Design review of a minibinder against a MarR family regulator from Agreia

An arginine projects from a strand of the target, the only basic side chain in a site rich in aspartate and glutamate. The target is a DNA-binding transcriptional regulator of the MarR family from Agreia, and the binder is a helical miniprotein of 83 residues.

Target sequence: MPDDANLAETVGAVRAPLSQMLLRRFRSRIYERLQSGVEVPVRDGTYPILTTLASGEARSTDIAERAGVDRTTASRQLASLIAVGLVDQRTDNNDRRNSLLALTPRGVATADRISDNADDMLEQALADWSLSDREALARLLPRLLSALDA

Starting binder: SDEARRLFVAASRLVREKIERAREAAANGDGGTGRISRADRREARQALHAAQNARHMSAKRTGVPDERLRRGLRSAFELLDRN

Predicted starting complex, target first:
Amino acid sequence: MPDDANLAETVGAVRAPLSQMLLRRFRSRIYERLQSGVEVPVRDGTYPILTTLASGEARSTDIAERAGVDRTTASRQLASLIAVGLVDQRTDNNDRRNSLLALTPRGVATADRISDNADDMLEQALADWSLSDREALARLLPRLLSALDA
Amino acid sequence: SDEARRLFVAASRLVREKIERAREAAANGDGGTGRISRADRREARQALHAAQNARHMSAKRTGVPDERLRRGLRSAFELLDRN
Repeated sequence: MPDDANLAETVGAVRAPLSQMLLRRFRSRIYERLQSGVEVPVRDGTYPILTTLASGEARSTDIAERAGVDRTTASRQLASLIAVGLVDQRTDNNDRRNSLLALTPRGVATADRISDNADDMLEQALADWSLSDREALARLLPRLLSALDA
Repeated sequence: SDEARRLFVAASRLVREKIERAREAAANGDGGTGRISRADRREARQALHAAQNARHMSAKRTGVPDERLRRGLRSAFELLDRN
């Protein structure tokens, strides 16, 4: 009885900020903070592709699924990243339909800069939190996300 | 024995050393999570990407891609990501 009411309050308190994070306006503000010193727009199409390729080369046919974006968005954003010199498209002589994509050295540096900006943003956001609260967040947030992704 | 293979061997050793260091820190109670630090992850990723690029440049120069090295690089990236 009291435990059920407490759970309902907790659910409400968690749902509202989660819903807010899904808004484009919220994501745009986060991307602006990731943008510092980055020469390409950081947004829904480019960020996931750069993050995916930071983990190594990928086949062009796999990139949309691995990056979690639709195929049209992936194709358009890859063309842009190749044009500005952050991604290299490597065509196999034996399989021209299945090219490989990899970060160039500039692409690796760009992905590292975005990662540093994200870490700096989180460090600033958590700077005045207690150690106990920081540790709880680090433990509980991945646990929640894993439960929601099941 | 080309440059790509040497870079891969060095990068693979670096990845394993960083993983072991992170595990030792967690086991010793030094506040470690058992995960590779931000700086160590960056260093290891840069080394793997350099080896990957060297393989590509060698394949472009010689016309003969080293597919065993490509598979080794993929495995090393996956190992790094898991840690």

Every structure and outcome described here is computed, not measured. Each mutant is made from, and compared with, the best design so far, called the reference.

1. R42E, in the binder's second helix, is predicted to be strongly deleterious. Arg42 lies against target Asp112 and forms a salt bridge with target Asp116, whereas the mutant cannot be placed reliably. A carboxylate facing these aspartates probably turns attraction into repulsion.

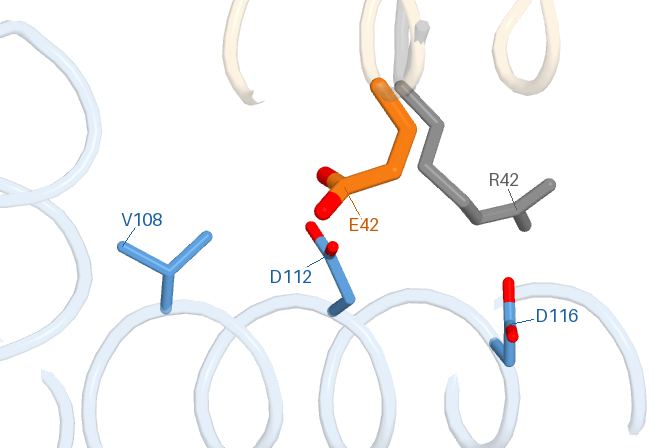
R42E overlaid on the reference pose, with the old side chain gray, the new one orange and target Val108, Asp112 and Asp116 blue. Each close-up shows one of several predicted models, with close polar atoms joined by dashes; only those that persist from model to model count as bonds in the text.

2. R45V, also in helix 2, is far inferior by the score. Arg45 only grazes target Ala54, yet valine leaves no dependable model of the complex. The contacts do not explain so large a loss.

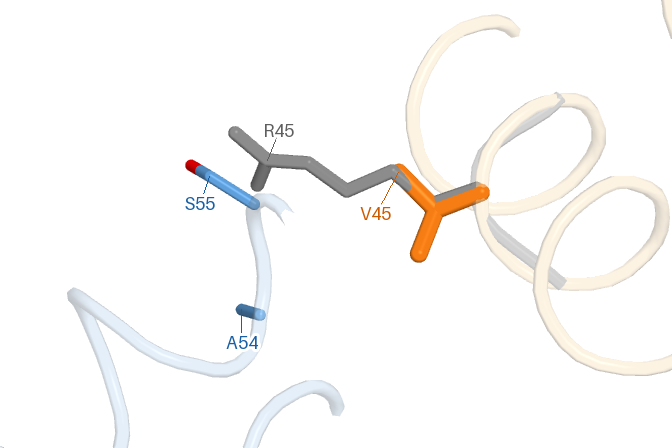
R45V overlaid on the reference pose, near target Ala54 and Ser55.

3. R38Q and R45F together are predicted to be highly deleterious. Arg38, in helix 2, pairs with target Asp116, Asp119, Asp120 and Glu123 and hydrogen-bonds to the Asp116 backbone. The mutant has no convincing binding mode. Lost charge is a plausible cause, but the two substitutions cannot be separated.

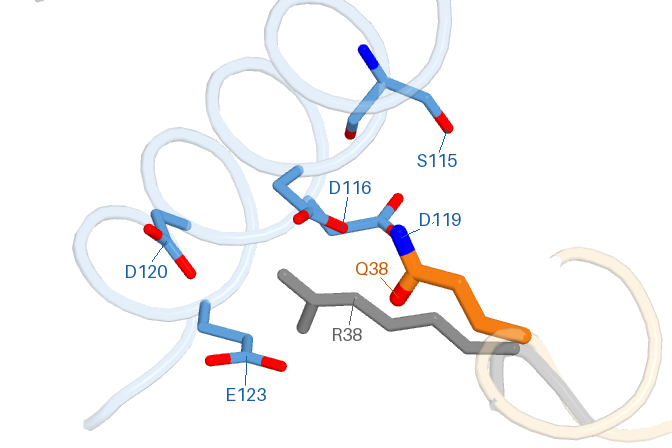
R38Q overlaid on the reference pose, facing target Asp116, Asp119, Asp120 and Glu123.

4. By the score, Q52K is far inferior. Gln52, in helix 2, rests on target Glu57 and hydrogen-bonds to its backbone. Lysine might seem a good partner for glutamate, but the pose becomes uncertain, suggesting that the amide's fit matters more than opposite charge.

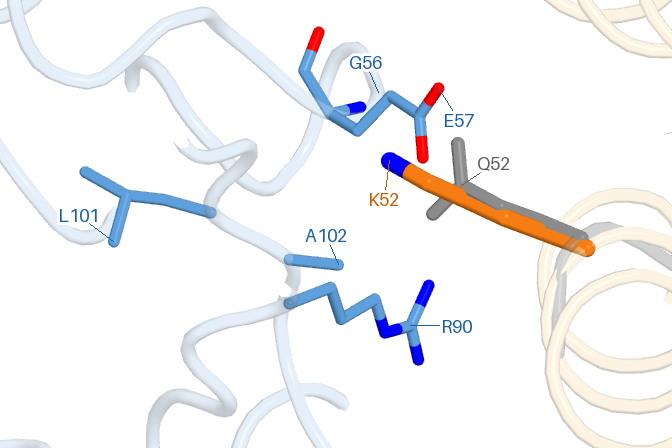
Q52K overlaid on the reference pose, near target Gly56, Glu57 and Arg90.

5. F77M, in helix 3, is predicted to be deleterious. Phe77 covers target Ser55 and Gly56, while methionine keeps only Ser55. Binder Arg42, His49 and Gln52 lose some packing, although Asn53 and Lys60 gain some. A flat ring probably suits the exposed backbone at a glycine better than a flexible chain does.

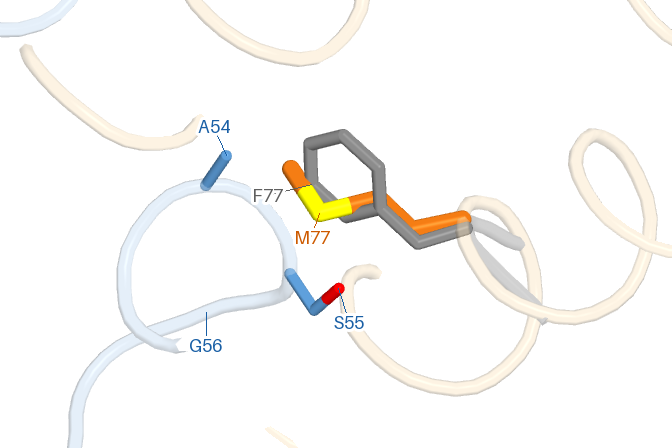
F77M beside target Ser55 and Gly56, with the reference binder overlaid on the new pose.

6. F77S is far inferior by the score. Serine is presumably too small to replace the ring over target Ser55 and Gly56, and unlike methionine it yields no trustworthy pose.

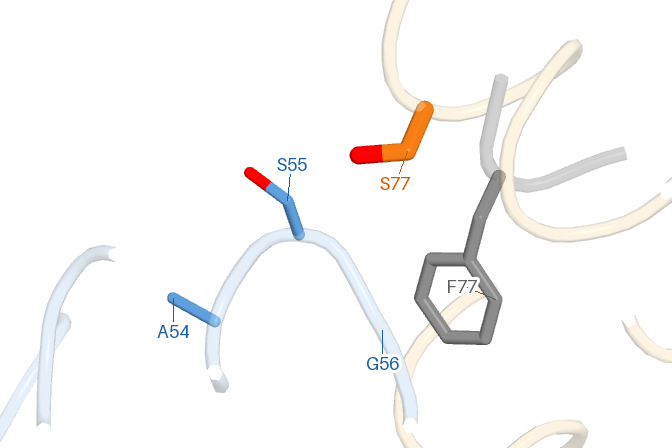
F77S beside target Ala54, Ser55 and Gly56.

7. For H49Q, in helix 2, the predicted effect is strongly deleterious. His49 hydrogen-bonds to the backbone of target Ala54 and nestles among target Ala54, Leu103 and Val108. With glutamine, the binder's placement is unresolved. An amide can also donate a hydrogen bond, so the ring's shape may be what is missing.

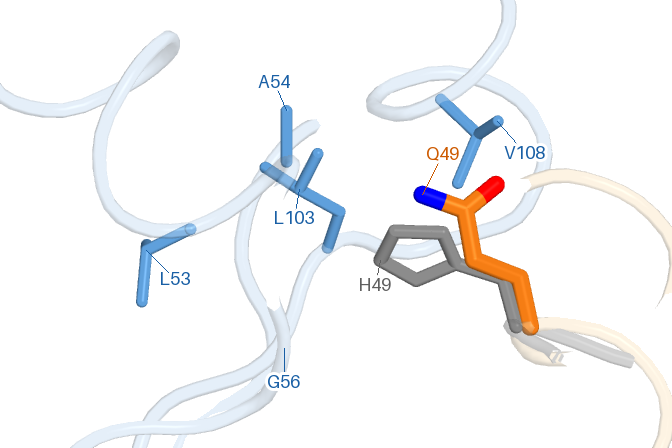
H49Q overlaid on the reference pose, among target Ala54, Leu103 and Val108.

8. H49Q combined with R70L is far inferior by the score. Leucine removes a helix 3 charge that lies close to target Arg59, but no reliable complex emerges. Losing His49 is enough to account for this, so the effect of R70L is unknown.

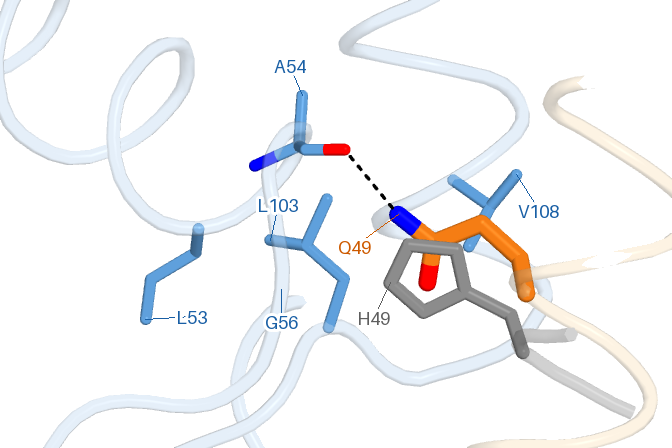
H49Q with target Leu53, Ala54, Leu103 and Val108.

9. R38A is predicted to be severely deleterious. Alanine cannot form the salt bridges to the target's acidic helix, and the model finds no secure pose. This single substitution supports the inference that Arg38 anchors the binder.

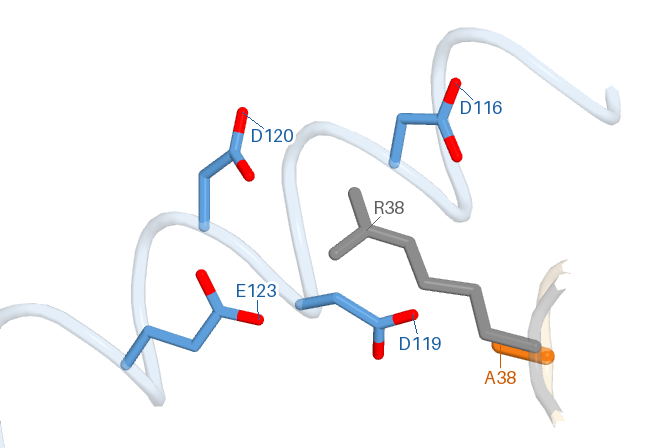
R38A overlaid on the reference pose, facing target Asp116, Asp119, Asp120 and Glu123.

10. Pairing R38A with D81S gives a mutant far inferior by the score. Asp81, in helix 3, hydrogen-bonds to target Ser55 in the reference. The mutant's pose is unreliable, as with R38A alone, so little is learned about Asp81.

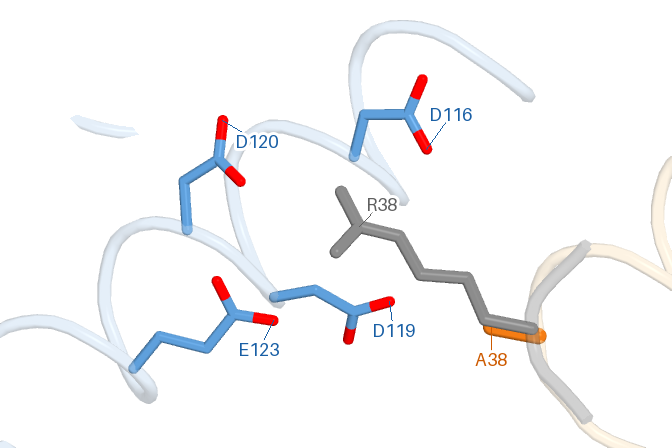
R38A from the double mutant, overlaid on the reference pose near target Asp116, Asp119, Asp120 and Glu123.

11. H56F, in helix 2, is predicted to be beneficial and becomes the reference. His56 hydrogen-bonds to target Asp88 and Arg90 and leans on the latter. Phenylalanine gives up those bonds but spreads across the target's strands, touching Asp88, Gln89, Arg90, Leu100, Leu101 and Ala102. Binder Arg42 also gains a salt bridge to target Asp112. The broader packing appears to outweigh the lost hydrogen bonds, since even charged residues offer carbon surface to a ring.

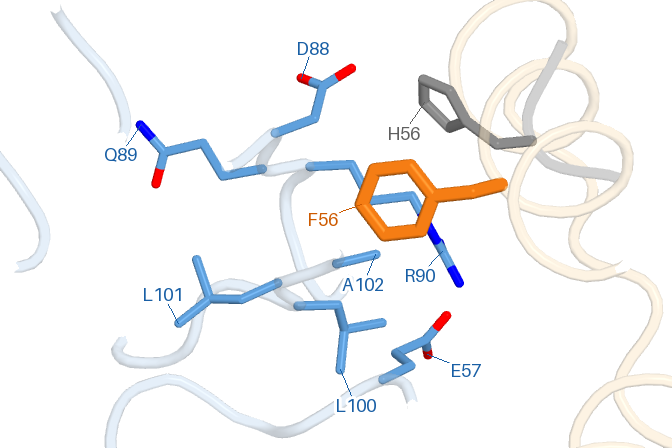
H56F against target Asp88, Arg90, Leu100 and Ala102.

12. P65D, in the loop between helices 2 and 3, is superior by the score and is carried forward. Proline only brushes target Arg90, whereas aspartate sits against it and forms a salt bridge. Binder Glu67 gains a hydrogen bond to target Asn94, and binder Arg70 pairs with target Asp92, although it also nears the like charge of target Arg59. The new polar links probably account for the gain.

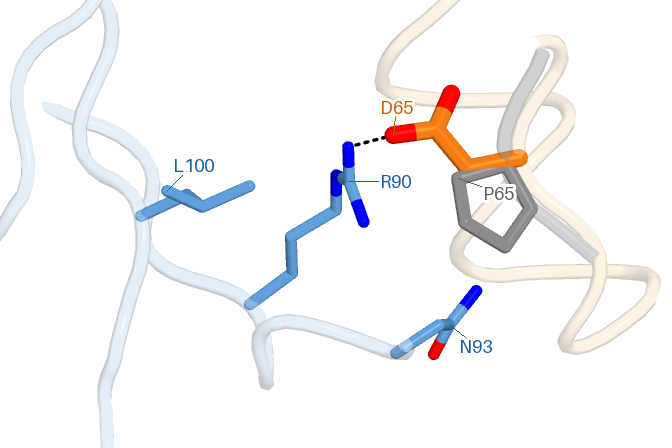
P65D near target Arg90, Asn93 and Leu100.

13. F56Y is predicted to be strongly deleterious. Tyrosine hydrogen-bonds to target Glu57 and retains Arg90, Leu100 and Ala102, but loses Asp88, Gln89 and Leu101. Binder Gln52, Ala59 and Lys60 also lose packing. Accommodating the hydroxyl seems to draw the ring out of its seat.

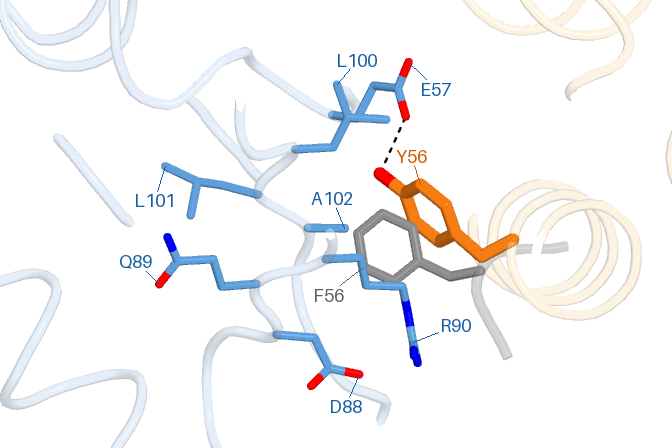
F56Y among target Glu57, Asp88, Arg90 and Leu100.

14. With F56L, the design is inferior by the score. Of the ring's partners, leucine keeps only target Arg90, and the links from binder Glu67 and Arg70 to target Asn94 and Asp92 disappear. Hydrophobicity alone is apparently insufficient without a ring's reach and flatness.

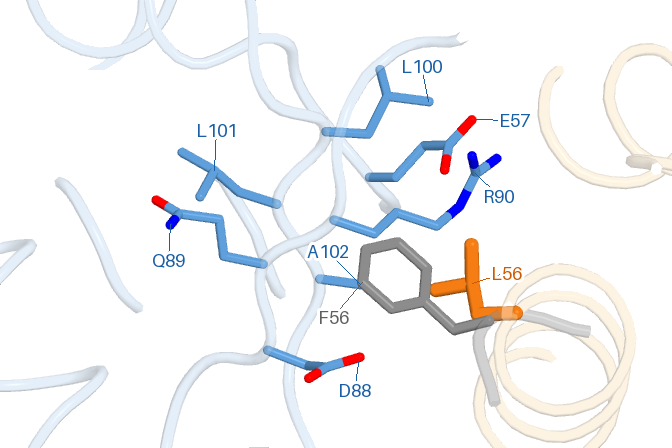
F56L among target Asp88, Arg90, Leu100 and Ala102.

15. N53W and R55Y, both in helix 2, are together predicted to be beneficial, and both enter the reference. Asn53 scarcely reaches target Leu103, Thr104 and Pro105, while tryptophan lies against these and Asp88. Binder Arg55 pairs with target Glu57 but sits near the positive Arg90. Tyrosine drops both charge interactions and only skims that arginine. Binder Arg45, Ala59 and Lys60 gain hydrogen bonds, while His49, Gln52 and Gly63 give up some contact. Added burial or reduced repulsion could explain the gain, and neither substitution is tested alone.

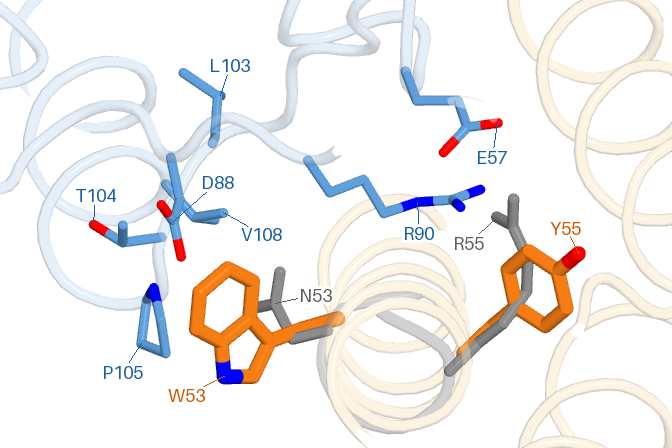
N53W and R55Y with target Glu57, Asp88, Arg90, Leu103 and Pro105.

16. R70Y is predicted to be neutral, and the reference stands. Arg70 forms salt bridges with target Glu57 and Asp92 but lies near target Arg90, whereas tyrosine simply rests on Glu57. Lost attraction and relieved repulsion may roughly cancel, though neighbouring contacts shift too.

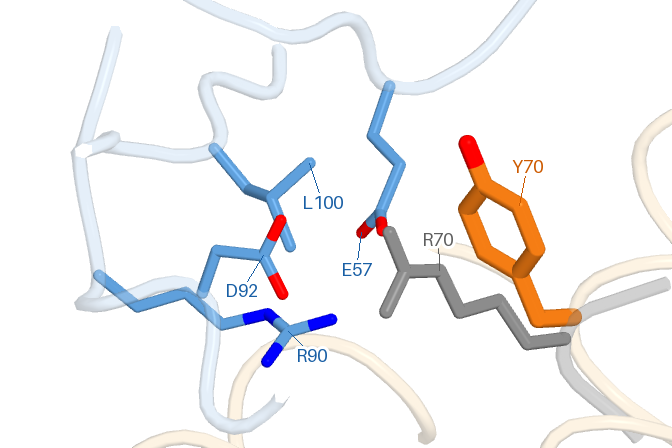
R70Y near target Glu57, Arg90 and Asp92.

17. F77L is inferior by the score. Like methionine, leucine holds target Ser55 but loses Gly56. Binder Gln46 and Gln52 also let go of target Asp112 and Glu57, respectively, which suggests that the ring helps to seat helix 2.

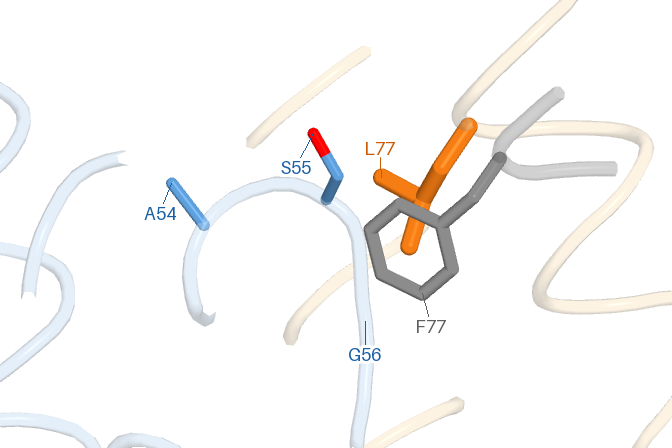
F77L beside target Ala54, Ser55 and Gly56.

18. R70A is about level with the reference by the score and is not kept. Alanine makes no persistent target contact, and target Asn93 gains a hydrogen bond from binder Gly63 while losing one with binder Asp65. The salt bridges of Arg70 again appear to bring little net benefit.

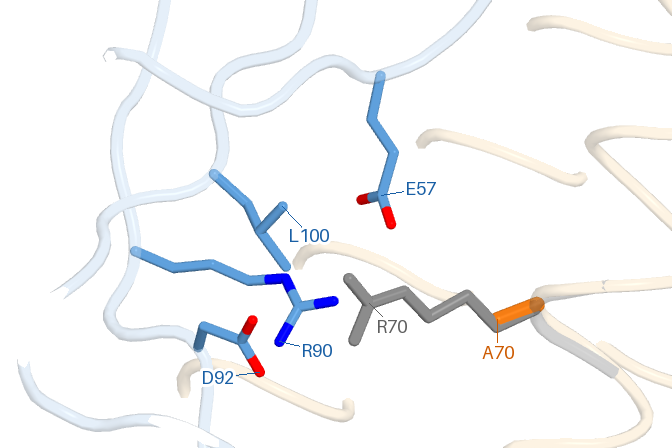
R70A near target Glu57, Arg90 and Asp92.

19. F56H with D65E is predicted to be neutral, leaving the reference unchanged. Histidine covers less of the strands, touching target Asp88, Arg90 and Ala102, but restores a hydrogen bond to Asp88. Glutamate preserves aspartate's links to target Arg90 and Asn93 and also reaches Asn94. The longer acid, or the Trp53 now in the binder, may offset the smaller ring, but this pair cannot settle the question.

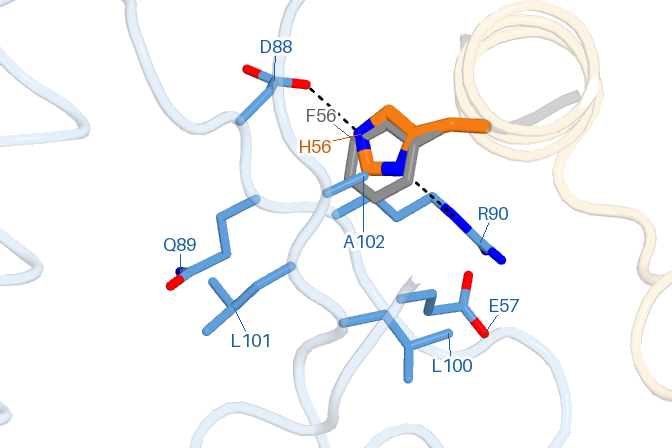
F56H among target Asp88, Arg90 and Ala102.

The best design overall is mutant 15, which carries N53W, R55Y, H56F and P65D. It is far superior to the start by the score, and its interface is modelled with confidence.

Final binder: SDEARRLFVAASRLVREKIERAREAAANGDGGTGRISRADRREARQALHAAQWAYFMSAKRTGVDDERLRRGLRSAFELLDRN

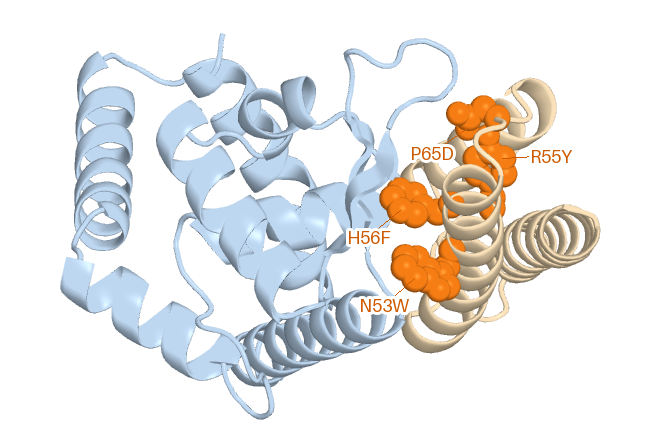
The final complex, with the target pale blue, the binder pale orange and side chains changed from the start as orange spheres.

The predictions favor arginines at binder positions 38 and 42, facing the target's acidic helix. Along target Ala54 to Glu57, they favor binder His49 and Gln52 for hydrogen bonds to the backbone and Phe77 for flat packing. Binder Arg45 is worth retaining, though its role is unclear.

Around target Arg90, the models prefer phenylalanine at binder position 56 and an acid at 65, with histidine at 56 comparable in the one later design that also has Glu65. Binder Trp53 and Tyr55 are favored as a pair, and position 70 tolerates tyrosine or alanine. The predictions argue against removing the charge at 38 or reversing it at 42, and against valine at 45, glutamine at 49, lysine at 52, tyrosine or leucine at 56, and methionine, leucine or serine at 77.